Substitutions in a nanobody designed against a DUF497 protein

The target was a bacterial DUF497-containing protein.

Target sequence: MDAYERLARCTGFDWDEGNVLKNWVKHRVTAAECEQIFFNCPLVVTEDVGHSQAEGRMYALGQTDGGELLLVVFTFRRNLIRVISARGMSKKERKEYEVS

Starting nanobody, numbered sequentially rather than by an antibody scheme: QVQLQESGGGLVQAGGSLRLSCAASGRISNFNAMGWYRQAPGKEREFVATITRGGITNYADSVKGRFTISRDNAKNTVYLQMNSLKPEDTAVYYCAAYYVRSGDSPNILIIYVYWGQGTQVTVSS

The predicted pose of the binder on its target:
């Protein structure tokens, strides 16, 4: 199943003690802000289709409801999105996002 | 540059039907997939249906047999025919479109996801 098909079938997010506060403490990005980018236009997801054995990480570029531009690293857990890390976009990442 | 325009929402009695439309405009006309999601108050946005460019469909279990997704590639438009509507179908319905391209390396796939603003569907008992 291609990544866009998996993304289209997702029903929510997988939060627990291990990730719910991590990005606030480290980067001042809340769990809610991470979720928001998946529902604002546009969302740009990068997948590395060349990995053979390890579960690949996905990289999402998007914006919060307040317009803050984020990179969110995530993986799929069944039909849930598991956020691994989140931070503000770099200059290079903002350039890629703005042309989409 | 890419805009999705939903239409066809409204108020309908239980057992009734509605047809939603979503037209994409802008520089992309060959989306790999289009689909519908919905969000009821106080709930997370949930998957309803998708259709690929080649016509392969997927539905949430809660709508199978009642809803039909279709697309007109020439018009860059996706439709959702909703029959046998129930009060629990009440939600804002969002159109989504997925455009996929290769990155600079053959191992990199880039997925662009676009969302519409949503259209309200209200099913009264």
């Amino acid at each position: 199943m291609d990544a866009y098909e998996r993304l289209a079938r997702c029903t929510g997010f997988d939060w627990d003690e291990g990730n719910v506060l991590k990005n606030w403490v480290k980067h001042r990005v809340t769990a809610a802000e991470c979720e928001q980018i998946f529902f604002n236009c546009p969302l740009v997801v990068t997948e590395d289709v060349g990995h053979s054995q390890a579960e690949g990480r996905m990289y999402a570029l998007g914006q919060t409801d307040g317009g803050e531009l984020l990179l969110v690293v995530f993986t799929f857990r069944r039909n849930l999105i598991r956020v691994i890390s989140a931070r503000g976009m770099s200059k290079k990442e903002r350039k890629e996002y703005e042309v989409s | 540059q890419v805009q999705l325009q939903e239409s066809g929402g409204g108020l309908v009695q239980a057992g009734g039907s509605l047809r939603l439309s979503c037209a994409a405009s802008g520089r992309i006309s060959n989306f790999n997939a289009m689909g519908w999601y919905r969000q009821a108050p106080g709930k997370e946005r949930e998957f309803v249906a998708t259709i690929t460019r080649g016509g392969i469909t997927n539905y949430a279990d809660s709508v199978k047999g009642r809803f039909t997704i279709s697309r007109d590639n020439a018009k860059n438009t996706v439709y959702l025919q909703m029959n046998s509507l129930k009060p629990e179908d009440t939600a804002v319905y969002y159109c989504a479109a997925y455009y996929v391209r290769s990155g600079d390396s053959p191992n990199i796939l880039i997925i662009y996801v676009y969302w519409g603003q949503g259209t309200q569907v209200t099913v009264s008992s």

The structures and binding changes described here were all predicted by a computational model, and none was measured.

The first mutant carried I110N, and the predicted change in binding was a large decrease. In the starting design, which served as the reference, I110 sat in the CDR3 loop and only grazed the target's V44, V45 and T46. With asparagine, the model found no reliable binding pose. Isoleucine favors an extended backbone, so it may have mattered more for the loop's shape than for its contacts.

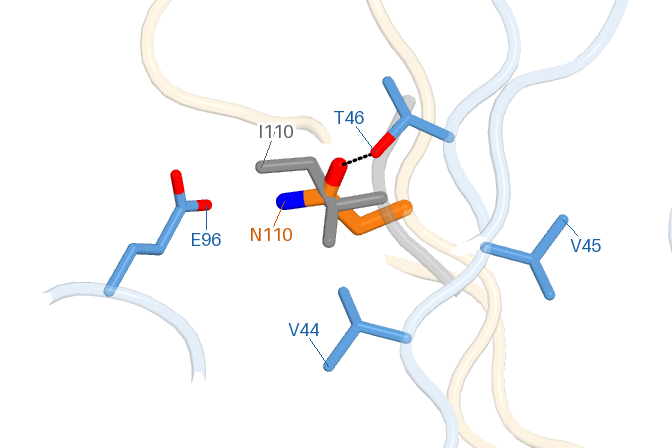
I110N beside target residues V44, V45, T46 and E96, with the old side chain gray, the new one orange and the target's residues blue. In every panel, a dashed line is a polar contact in that particular model; the discussion ignores those that don't recur across predictions.

For I111S, the model expected binding to fall sharply. I111, in CDR3, lay against the target's A3, Y4 and V45 and shared a backbone hydrogen bond with V45. The serine mutant could not be placed with confidence, probably because a small polar side chain left that hydrophobic patch unfilled.

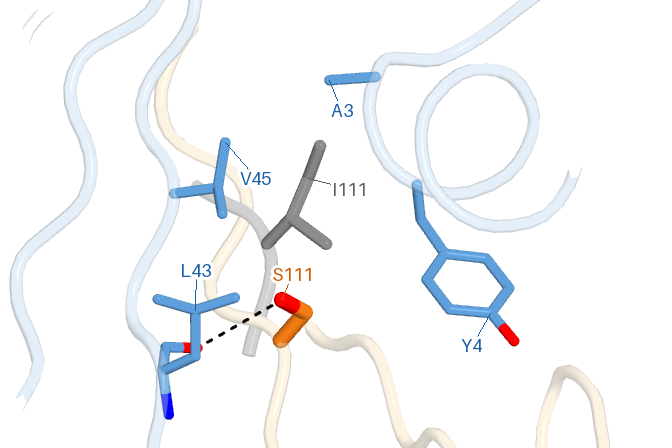
I111S among target residues A3, Y4, L43 and V45.

Next came A33L, which gave a much tighter predicted binder than the reference. This CDR1 position touched the target's Y4 before and after, while the nanobody's F47 lost its contact with target A8. The larger leucine plausibly covered more of the tyrosine ring than alanine could. This mutant became the reference.

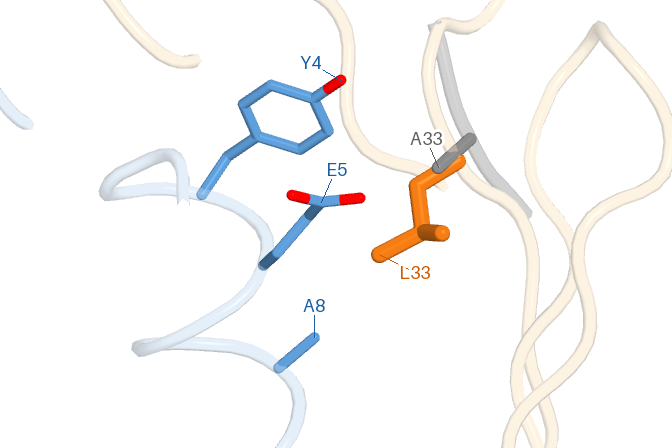
A33L with target residues Y4, E5 and A8.

With N107Y and Y112I together in CDR3, predicted binding improved. Y107 kept the backbone hydrogen bond to the target's V49 and the contact with G50. I112 still rested on target V44 but no longer reached S100, and the nanobody's Y114 took over from W115 in touching target C41. This mutant alone could not separate the two substitutions, and both were carried into the new reference.

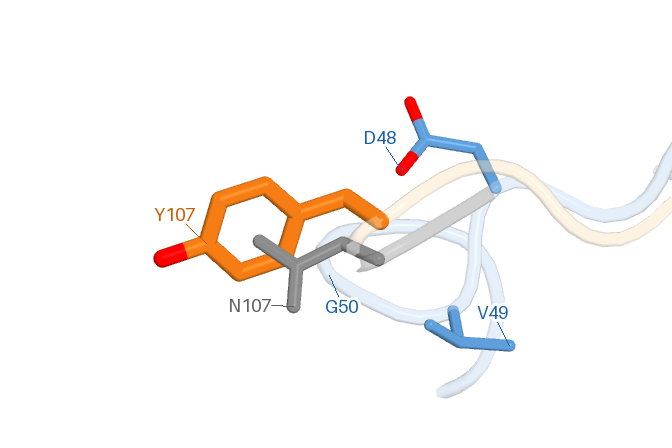
N107Y near target residues D48, V49 and G50.

Restoring the tyrosine with I112Y pushed computed binding steeply downward. Y112 touched the target's V44 and again reached S100, and the nanobody's Y107 gained contact with target V49, but its Y114 lost target C41. Because Y107 stayed in place, this comparison pointed to isoleucine at 112 as the source of the preceding gain. A compact branched side chain may have fitted beside V44 better than a ring.

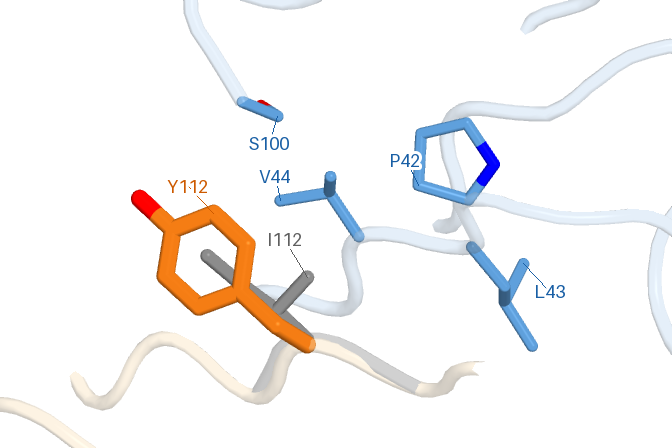
I112Y alongside target residues P42, L43, V44 and S100.

The N58D form of the nanobody was predicted to grip the target far less tightly. N58, in CDR2, had hydrogen-bonded to the target's R9 in the starting design but only brushed it in the reference. Although aspartate can form a salt bridge with arginine, no dependable pose emerged. So light a contact did not explain so large a loss.

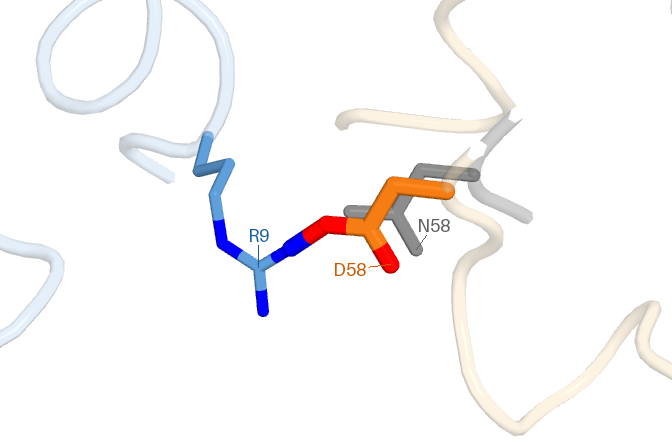
N58D next to the target's R9.

The modelled change in binding for P106M was a decrease. Proline and methionine at this CDR3 position each made only glancing contact with the target's V49, so the contacts offered no explanation. Proline restricts the backbone, and it may have helped hold the loop in shape.

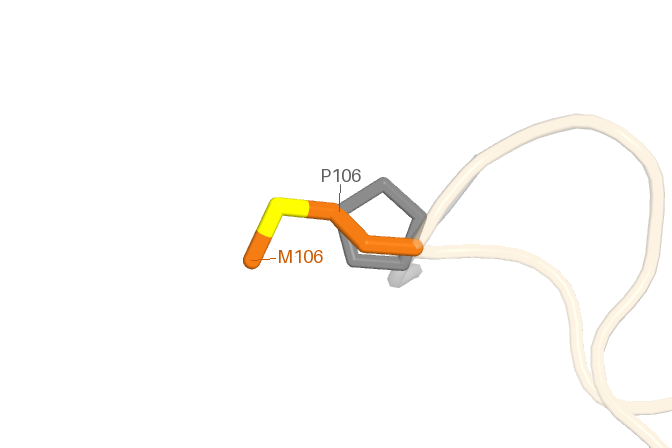
P106M, with no target residue close enough to be drawn.

For Y107R, the model expected binding to drop a long way. Arginine lay against the target's V49, but the backbone hydrogen bond to that residue and the contact with G50 were gone. Further along CDR3, I112 lost target V44 and Y114 lost target C41. The spread of these losses suggested that the loop had shifted along its length.

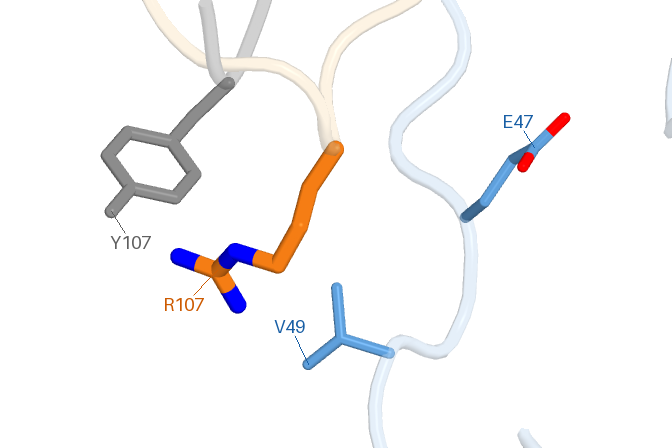
Y107R with target residues E47 and V49, the old binder laid onto the new pose.

The next substitution was Y98M, and the result was a much looser predicted binder than the reference. Y98, near the start of CDR3, leaned on L7 and A8 in a target helix. With methionine, the model could not settle on a complex. A flexible chain was apparently a poor replacement for the broad, rigid ring, despite being hydrophobic.

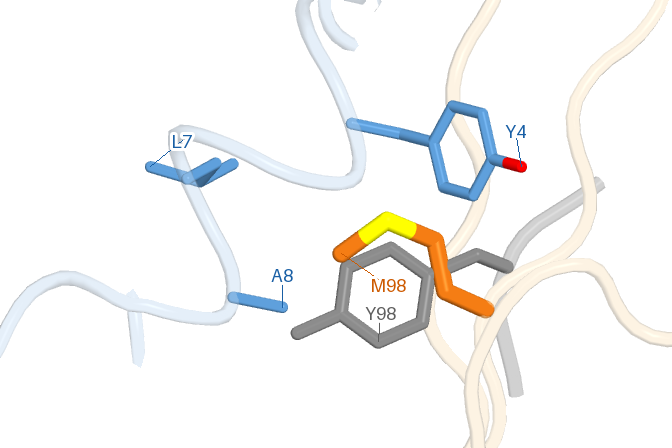
Y98M beside target residues Y4, L7 and A8.

Predicted binding with I111Q worsened greatly. The isoleucine had nestled among the target's A3, Y4 and V45, whereas glutamine gave no trustworthy pose. Since small serine and longer glutamine both fared badly, the position seemed to need hydrophobic character as well as size.

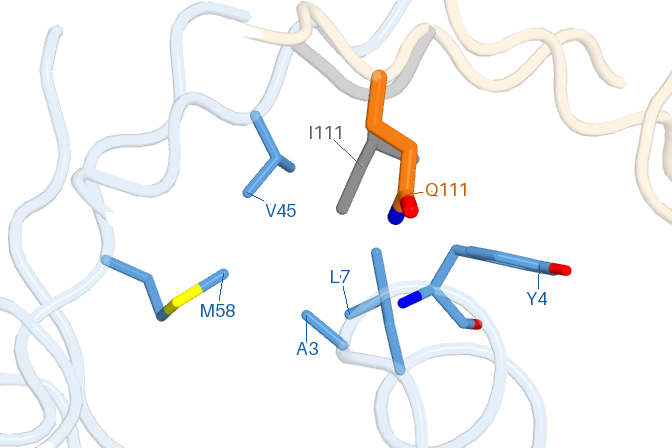
I111Q laid onto the earlier design's pose, with target residues A3, Y4, L7, V45 and M58.

Y114W drove modelled binding far downward. At the end of CDR3, tyrosine had touched both C41 and P42 in a target loop, and tryptophan kept only P42. The larger ring system may have been unable to sit at the same angle, even though both side chains are aromatic.

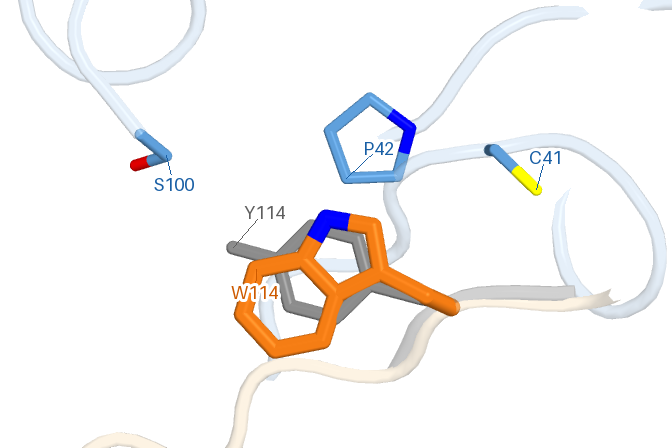
Y114W near target residues C41, P42 and S100.

The V100M mutant was expected to hold the target much less tightly. The nanobody's V100, in CDR3, joined N32 and L33 around the target's Y4, and with methionine there the model gave no convincing arrangement. The longer side chain may have crowded a space that suited valine.

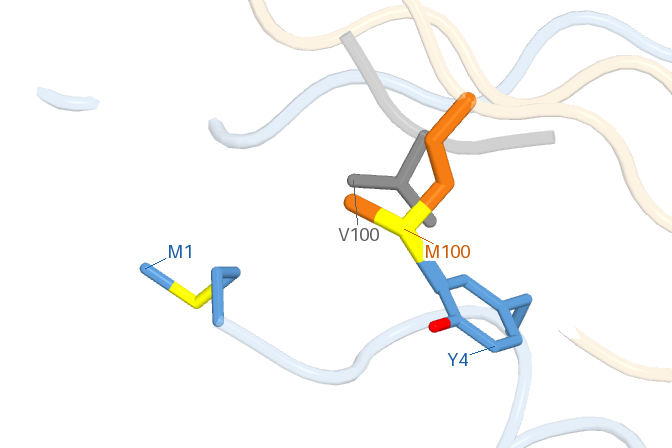
V100M with target residues M1 and Y4.

For I112V, the computed effect on binding was a decrease. Both side chains touched the target's V44, so the contacts did not distinguish them. Valine is one carbon smaller and probably buried less surface. Together with the tyrosine result, this suggested a preference for an aliphatic side chain of intermediate size.

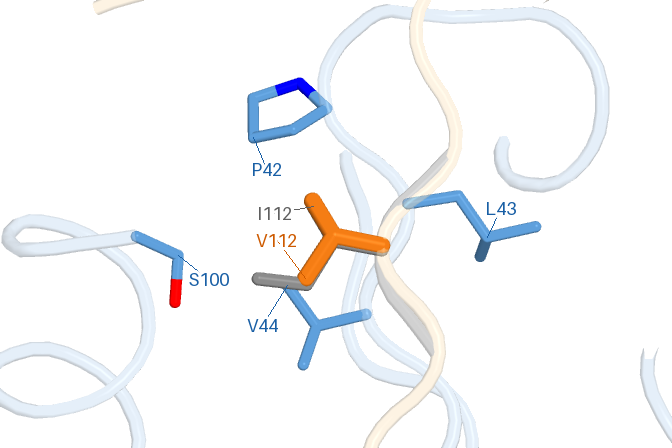
I112V beside target residues P42, L43, V44 and S100.

For I110V combined with V113F, the model expected binding to fall steeply. In the reference CDR3, I110 skimmed the target's V44 to T46, while V113 pressed against target L43 and hydrogen-bonded to its backbone. The double mutant had no reliable pose. Phenylalanine may have been too bulky for that close pairing, but neither substitution was tested alone.

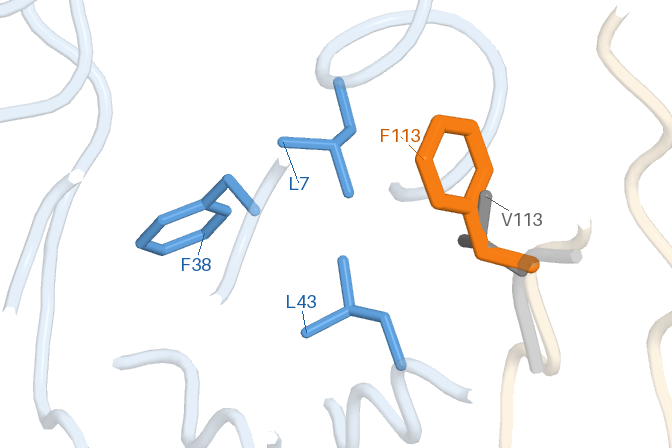
V113F among target residues L7, F38 and L43.

Another mutant paired N58L with Y114S, and it was a far weaker predicted binder than the reference. N58 had been lightly in touch with the target's R9, and Y114 had covered its C41 and P42. The model could not confidently position the mutant. Losing the ring at 114, losing the polar group at 58, or both could have been responsible.

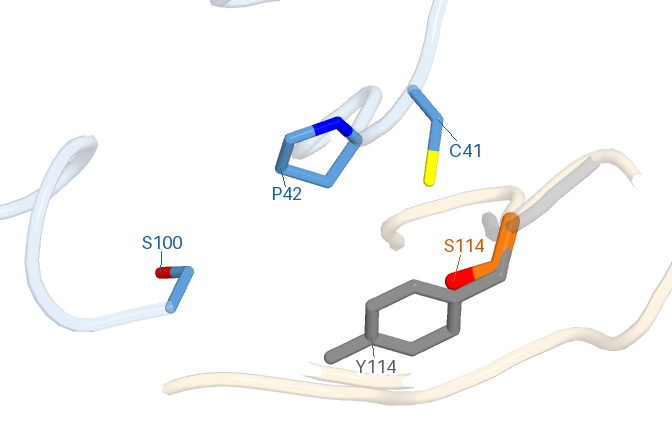
Y114S laid onto the earlier design's pose, with target residues C41, P42 and S100.

Modelled binding with L109Y worsened severely. L109, in CDR3, had made a backbone hydrogen bond to the target's E47 and touched V49. Tyrosine lay against E47 and hydrogen-bonded to it, but its backbone partner became target V45. Meanwhile the nanobody's Y98, I108 and I112 lost their respective contacts with target L7, D48 and V44. Accommodating the ring seemed to have pulled the paired strands out of alignment.

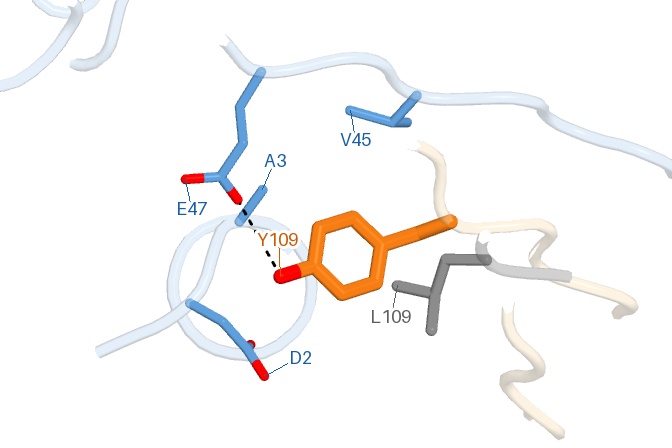
L109Y with target residues D2, A3, V45 and E47, the old binder laid onto the new pose.

Together, Y107H and Y114F sent predicted binding sharply downward. H107 touched the target's V49 without the backbone hydrogen bond or the G50 contact. F114 made no lasting contact where tyrosine had met target C41 and P42, and the nanobody's I112 lost target V44. Both ends of this CDR3 stretch appeared to loosen, so neither substitution could be blamed alone.

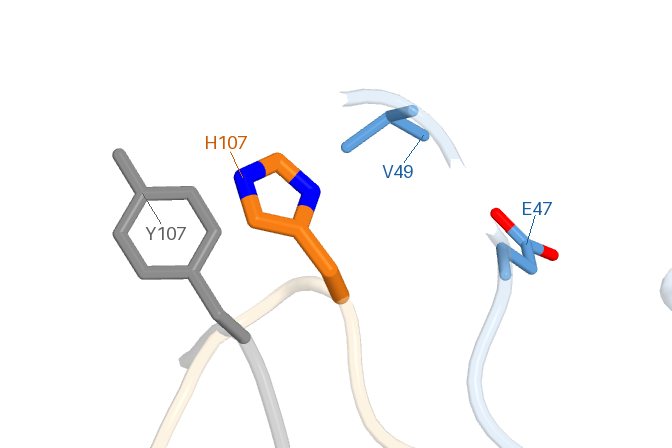
Y107H with target residues E47 and V49, the old binder laid onto the new pose.

The L109N form was predicted to grip the target more tightly, and it became the reference. Asparagine kept the backbone hydrogen bond to the target's E47 but gave up the contact with V49, and the nanobody's I112 lost target V44. Those losses did not explain the gain. One possibility was that a small polar side chain suited the surroundings of the acidic E47 while preserving the alignment that tyrosine had disturbed.

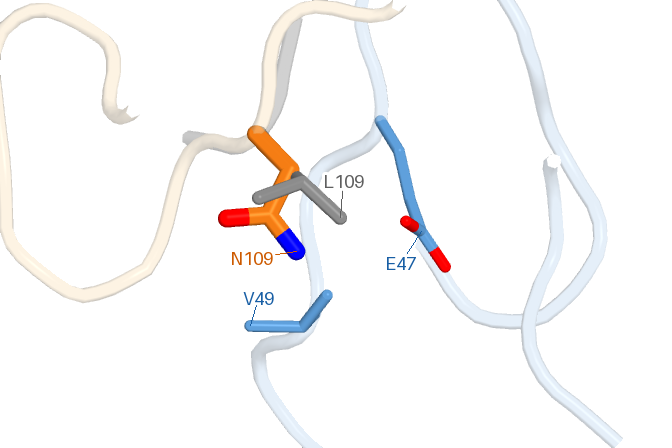
L109N beside target residues E47 and V49.

The best design overall carried A33L, N107Y, L109N and Y112I, and its predicted binding was far better than that of the starting nanobody.

Final sequence: QVQLQESGGGLVQAGGSLRLSCAASGRISNFNLMGWYRQAPGKEREFVATITRGGITNYADSVKGRFTISRDNAKNTVYLQMNSLKPEDTAVYYCAAYYVRSGDSPYINIIIVYWGQGTQVTVSS

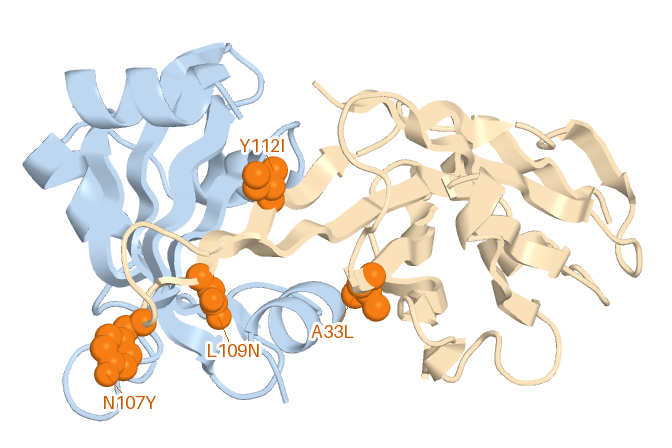
The whole final complex, with the target pale blue, the nanobody pale orange and the side chains that differ from the start as orange spheres.

Against this target, the predictions favored a CDR3 that ran alongside the target's strand. Nanobody positions 107, 109, 111 and 113 made backbone hydrogen bonds to target V49, E47, V45 and L43, respectively. The preferred side chains along this stretch were proline at 106, asparagine at 109 and isoleucine at 110, 111 and 112, with valine retained at 113. At 107, tyrosine and asparagine both preserved the backbone bond, which was missing in the arginine and histidine mutants.

The predictions also favored hydrophobic cover for the target's A3, Y4, L7 and A8, supplied by the nanobody's I111, leucine at 33, tyrosine at 98 and compact valine at 100. Tyrosine at 114 suited the target's C41 and P42, and asparagine at 58 was the best option tried near its R9. Framework residues Y37, R45 and W115 added contacts to target A8, F38 and F39 but were never varied.

The model disfavored polar replacements at 110 and 111, methionine at 98, 100 or 106, aspartate at 58 and arginine at 107. It also penalized extra bulk along the paired stretch, as with tyrosine at 109 or 112 and tryptophan at 114. A larger side chain improved predicted binding at 33, but within CDR3 a close fit that preserved the backbone pairing appeared to matter more than added size.